User: The target is the molybdopterin synthase sulfur carrier subunit from unclassified Halobacteriales.

Target sequence: MERTEQYRGISKRLAADYLENLGGERVDPDGDRVEGDGWAADLSEASANPAGAIELSEVTVTFEGEEAVLSPLIERFDRKAIRAGG

Starting antibody Fv, numbered sequentially along each chain: VH: EVQLVESGGGLVQPGGSLRLSCAASGFTSKYQIIHWVRQAPGKGLEWVARITMGSQKTRYADSVKGRFTISADTSKNTAYLQMNSLRAEDTAVYYCAKGSVRIPPSGFAVWGQGTLVTVSS VL: DIQMTQSPSSLSASVGDRVTITCRASQDIYNFGDYDVAWYQQKPGKAPKLLIYWASTLQSGVPSRFSGSGSGTDFTLTISSLQPEDFATYYCQQTGYPPWTFGQGTKVEIK

Predicted starting complex, target first:
Amino acid sequence: MERTEQYRGISKRLAADYLENLGGERVDPDGDRVEGDGWAADLSEASANPAGAIELSEVTVTFEGEEAVLSPLIERFDRKAIRAGG
Amino acid sequence: EVQLVESGGGLVQPGGSLRLSCAASGFTSKYQIIHWVRQAPGKGLEWVARITMGSQKTRYADSVKGRFTISADTSKNTAYLQMNSLRAEDTAVYYCAKGSVRIPPSGFAVWGQGTLVTVSS
Amino acid sequence: DIQMTQSPSSLSASVGDRVTITCRASQDIYNFGDYDVAWYQQKPGKAPKLLIYWASTLQSGVPSRFSGSGSGTDFTLTISSLQPEDFATYYCQQTGYPPWTFGQGTKVEIK
């Protein structure tokens, strides 16, 4: 099962740090993927309009695991990382 | 039912090497994390190392860095602890341990029975 | 590293007594709205058994006479009415910040 969420006000590096604090381990030094017990997360930074006058920086996190694991993981992560539009 | 079984303990001289195994059964998640925890005779518990089975990413306690290597064979659901340059203070029962899948981590709900490593001349 | 300091190192008590064991962290371990503290019971020759996680949540199958509490740096394990089978050594552990350190243990002896 996968769930994709987008976040503002954090960098990809900080988001990976938060996932490590929730029991994960970085797969790579750049924080593109973090794996924990029963879950994984892929992280990327995206610009909403890199070619335009305004660049919006968002971190996209794709969570992978069973719903019973992902629901509490995302709830805890959301305490530190405010979703886009929120 | 989730079970962990350690093996490979024994008597070894200082400076020697030994490889421990932790065979896991009752779960097949590629995202599982296996820990090693040791206990010297009459002493408390000491966390030693962990491995994330999928990525094989590792962490070590300072007391064993450079001497111990944790690895895994995901096809066998087995973690290994290679112990080199053993010292008398490494004498302990070595447990492998695993948490329940909870967020945040909830401590270790599953433990093996332990395997004794004795380092003496 | 976060150090976990237990007290007392040992105690003797009678069946039926209320027993309290404390664990102090060297720094605040508040993590994402929770205190990631676990308590274990270990009997001679056996692996540790998880009793409490998240400072106060009882592990499945553990008798209700066991409870945990605390916040910040100070945590307690309480046995409300000590039973003969509770003779054991008890350990706290923090699981919020690597390395996941254990307290030194508290030996509980039944009079």

Advisor: Every structure and effect on binding described here comes from calculation, not measurement.

User: With H: and L: marking the antibody's heavy and light chains, and target residues unprefixed, what does H:R102E do?

Advisor: H:R102, in CDR-H3, has no stable contact with the target. The mutation brings a large predicted gain, and this variant becomes the reference, the design on which further mutations are made and judged. The glutamate only grazes A68, V69 and P72, so its own contacts do not explain the gain. Hydrogen bonds appearing elsewhere, to R33, D37 and G23, may contribute, although some CDR-H3 packing is lost.

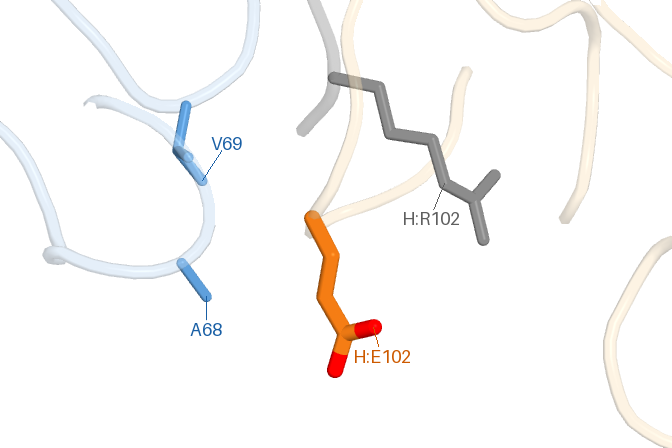
H:R102E near A68 and V69, with the old binder laid onto the new pose; the old side chain is gray, the new one orange and target residues blue. In every panel, a dashed line is a polar contact in that particular model; the text counts only contacts that most of the models share.

User: What about H:Y31I together with H:T52G?

Advisor: H:Y31, in CDR-H1, lies against E35, G38, W39, A40 and E64 and hydrogen-bonds to R33 and E64. H:T52, in CDR-H2, rests on E25. This variant ranks far lower. Isoleucine keeps most of the packing but neither side-chain hydrogen bond, while glycine loses hold of E25. Either mutation could be responsible.

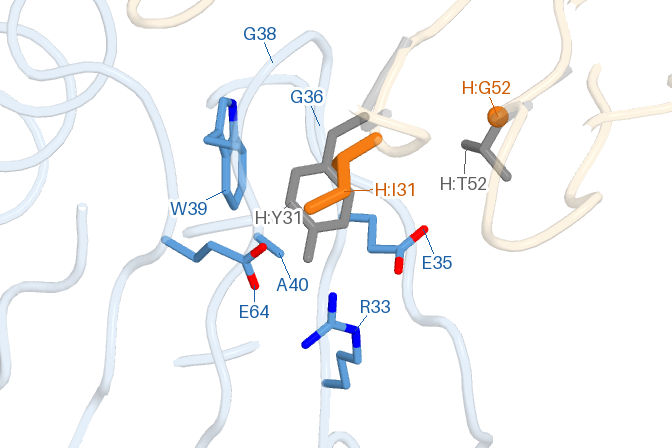
H:Y31I and H:T52G, with R33, E35, W39 and E64.

User: How does H:P105L fare?

Advisor: H:P105, in CDR-H3, sits against L22. The variant is predicted to bind better and becomes the reference. Leucine also touches L22, while H:V101 gains packing with D37, G38 and V69. Replacing the rigid proline may let the loop settle while preserving a hydrophobic contact.

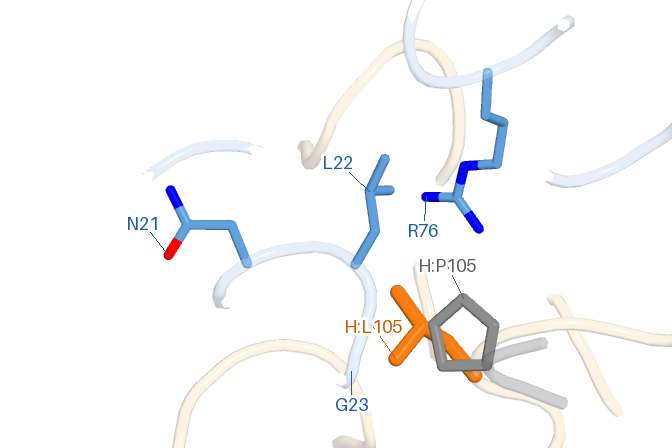
H:P105L beside N21, L22, G23 and R76.

User: And L:F32Q?

Advisor: L:F32, in CDR-L1, contacts Y18, N21, L22, R76 and K80. The ranking hardly moves, so phenylalanine stays. Glutamine packs against only L22 and K80 but retains the backbone hydrogen bonds to R76 and R79, suggesting that the ring is dispensable.

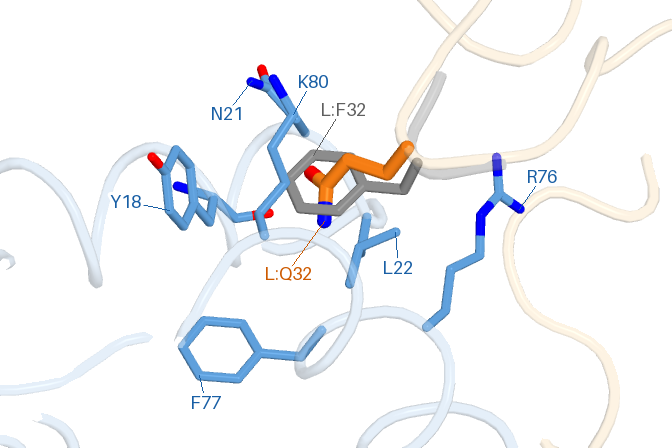
L:F32Q among Y18, N21, L22, R76 and K80.

User: What happens with H:R59K plus H:P104L?

Advisor: H:R59, in CDR-H2, leans on E25 and forms a salt bridge with it; H:P104, in CDR-H3, touches P72. The pair is strongly disfavored by the calculation. Lysine keeps the bridge without the packing, leucine meets L73 instead of P72, and neighboring CDR-H3 residues lose contacts. The loop may need its proline, but the two effects cannot be separated.

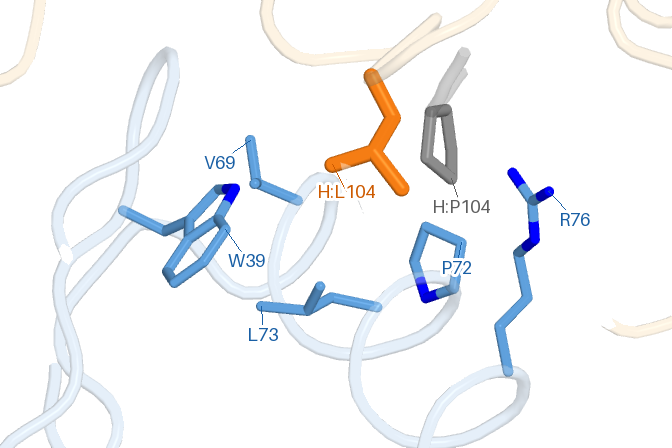
H:P104L with V69, P72, L73 and R76.

User: What does H:L105Y do?

Advisor: H:L105 rests on L22, and replacing it gives a large predicted loss. Tyrosine reaches L22, G23 and L73, but H:V101 comes away from D37, G38 and V69. The bulkier ring probably makes its contacts at the expense of the loop's fit.

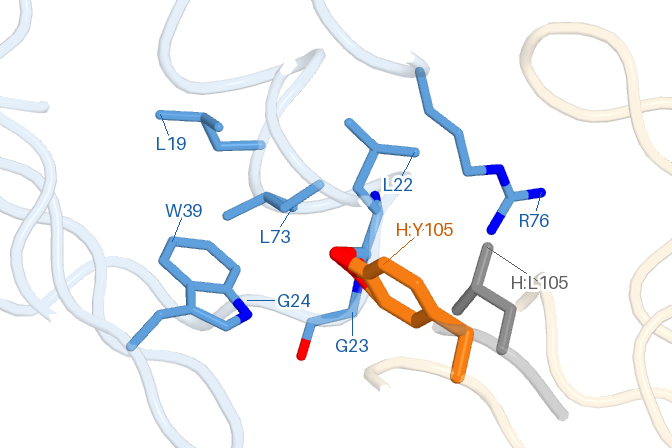
H:L105Y with L22, G23, W39 and L73.

User: How about L:D36S?

Advisor: L:D36, in CDR-L1, forms a salt bridge with R76. Predicted binding is about the same, and the reference stands. Serine only brushes R76, but new contacts, including L:W54 with R76 and L:N31 with K80, may compensate.

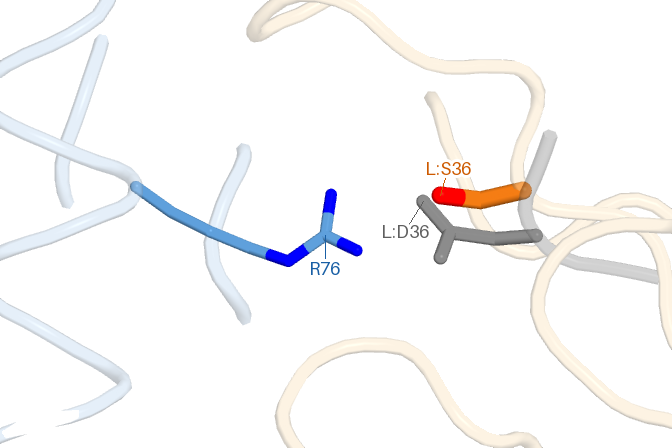
L:D36S next to R76.

User: And L:G96L?

Advisor: L:G96, in CDR-L3, makes only glancing contact with N21. The variant ranks lower. Leucine finds no lasting partner, H:R50 loses its hydrogen bonds to the G23 and G24 backbone, and L:F32 leaves N21. A bulky side chain here may disturb the neighboring loops.

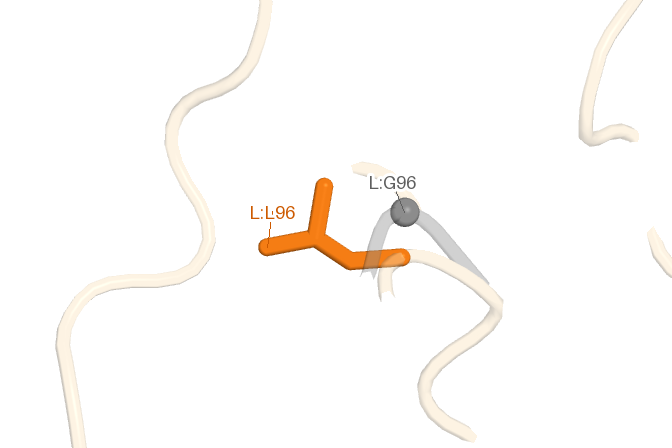
L:G96L, with no target residue close enough to draw.

User: What comes of H:Y31K?

Advisor: H:Y31 covers the patch around W39 and hydrogen-bonds to R33 and E64. The lysine variant is predicted to bind worse. It forms a salt bridge with E64 but gives up the R33 bond and packing against E35 and E64. A charge pair apparently cannot replace the ring's broad surface.

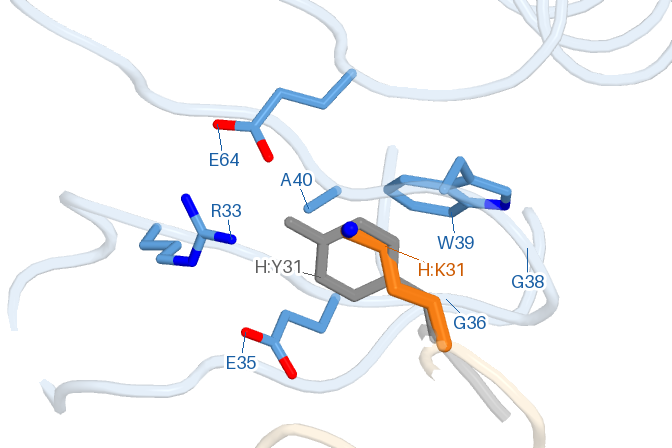
H:Y31K with R33, E35, W39 and E64.

User: And H:Y31W?

Advisor: The same tyrosine contacts are at stake. This variant ranks about level with the reference, which keeps tyrosine. Tryptophan lacks the hydrogen bonds to R33 and E64 yet preserves all the packing and the backbone bond with G38. That suggests aromatic coverage matters more than the hydroxyl.

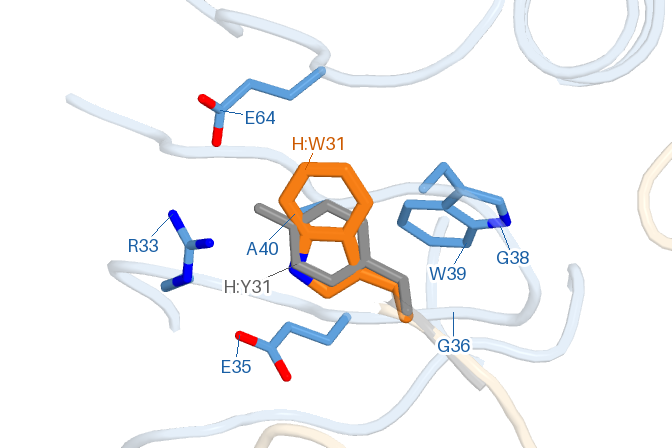
H:Y31W with E35, G38, W39, A40 and E64.

User: What about H:Y31D?

Advisor: This replaces the ring lying against E35, W39 and E64, and the predicted loss is large. The calculation cannot place the variant reliably, so its contacts are unknown. Plausibly, a short acidic side chain both forfeits packing and is repelled by E35 and E64.

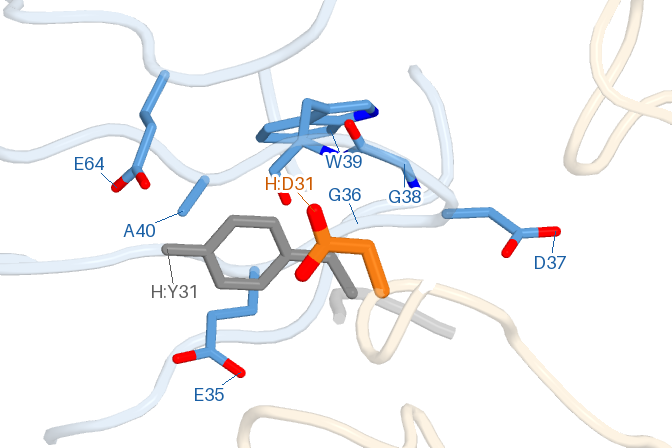
H:Y31D laid onto the earlier design's pose, near E35, D37, W39 and E64.

User: How does L:F32H compare?

Advisor: L:F32 spans helical residues, including Y18, L22, R76 and K80. The calculation shows no real preference, so the reference is unchanged. Histidine keeps the backbone hydrogen bonds and all the packing except with N21, again suggesting a tolerant position.

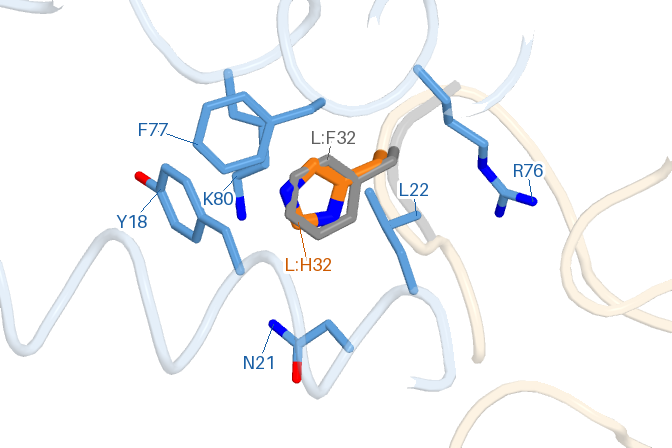
L:F32H among Y18, L22, R76 and K80.

User: What if H:Y31L and L:F32E are combined?

Advisor: H:Y31 occupies the W39 patch, and L:F32 the helical surface around L22 and R76. The combination ranks lower. Leucine loses R33 and E64, while glutamate retains only K80 packing and the backbone bond to R79. Losing the ring at H:31 would fit earlier results, but neither mutation is tested alone.

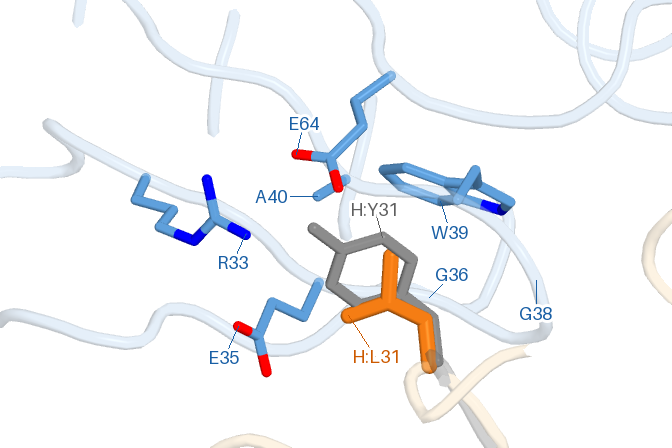
H:Y31L with R33, E35, W39 and E64.

User: And H:G54S with H:V101S?

Advisor: H:G54, in CDR-H2, scarcely reaches E35, while H:V101, in CDR-H3, contacts D37, G38 and V69. The pair is favored by the calculation, and both mutations enter the reference. H:S54 hydrogen-bonds to E35, and H:S101 to D37 while still touching V69. Small hydroxyl donors seem to suit these carboxylates, though neither serine can be credited individually.

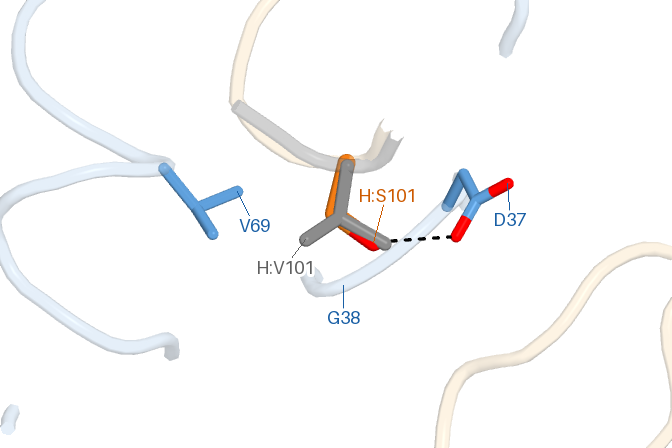
H:V101S beside D37, G38 and V69.

User: What does H:L105Y do in this background?

Advisor: H:L105 still lies against L22. The variant is predicted to bind worse. Tyrosine keeps L22 and adds a hydrogen bond to R76, but H:S101 loses D37 and V69. As before, the ring appears to dislodge position H:101.

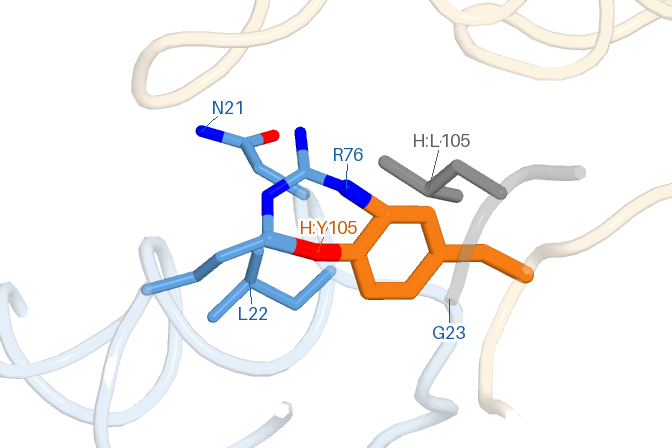
H:L105Y beside N21, L22, G23 and R76.

User: How about L:D34Y?

Advisor: L:D34, in CDR-L1, lies against R76 and forms salt bridges with R76 and R79. Predicted binding is essentially unchanged, and aspartate stays. Tyrosine keeps the R76 packing without either bridge, and L:F32 loses its bond to R79. The contacts do not explain why this costs so little.

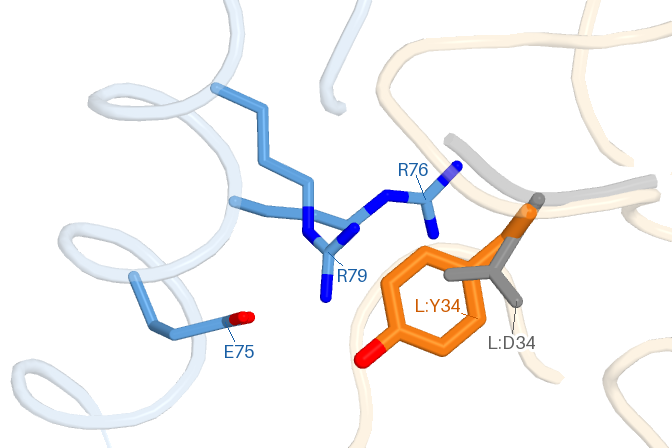
L:D34Y near E75, R76 and R79.

User: What does H:K98L do?

Advisor: H:K98, in CDR-H3, forms a salt bridge with D37. The result is a predicted loss. Leucine makes no persistent target contact, and the H:S101 hydrogen bond to D37 also disappears. The lysine probably both balances D37's charge and positions it for the serine.

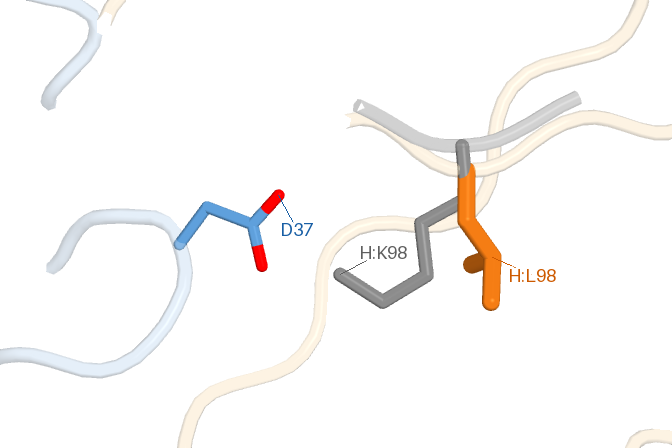
H:K98L next to D37.

User: Which design ranks highest overall, and what does this target want from a binder?

Advisor: The design carrying H:G54S, H:V101S, H:R102E and H:P105L ranks highest, far above the start, with a confidently predicted interface.

Its sequence: VH: EVQLVESGGGLVQPGGSLRLSCAASGFTSKYQIIHWVRQAPGKGLEWVARITMSSQKTRYADSVKGRFTISADTSKNTAYLQMNSLRAEDTAVYYCAKGSSEIPLSGFAVWGQGTLVTVSS VL: DIQMTQSPSSLSASVGDRVTITCRASQDIYNFGDYDVAWYQQKPGKAPKLLIYWASTLQSGVPSRFSGSGSGTDFTLTISSLQPEDFATYYCQQTGYPPWTFGQGTKVEIK

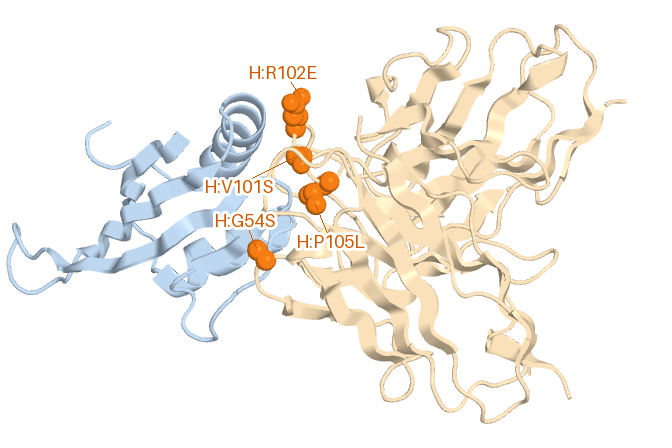
The whole final complex, with the target pale blue, the binder pale orange and side chains that differ from the start as orange spheres.

The predictions favor an aromatic residue, tyrosine or tryptophan, at H:31 over the patch around W39 and E64. They also favor basic or hydroxyl partners for the target's acids: H:K98 and H:S101 at D37, H:S54 at E35, and H:R50 and H:R59 at E25. Of these, only the lysine is tested alone. In CDR-H3, glutamate is preferred to arginine at H:102, and leucine at H:105 suits L22.

The light chain meets the helices around L22 and R76 more forgivingly, tolerating glutamine or histidine at L:32, tyrosine at L:34 or serine at L:36, each on its own. The calculation disfavors lysine and especially aspartate at H:31, tyrosine at H:105, and leucine at H:98 or L:96. Added bulk appears unhelpful when it costs neighboring residues their contacts.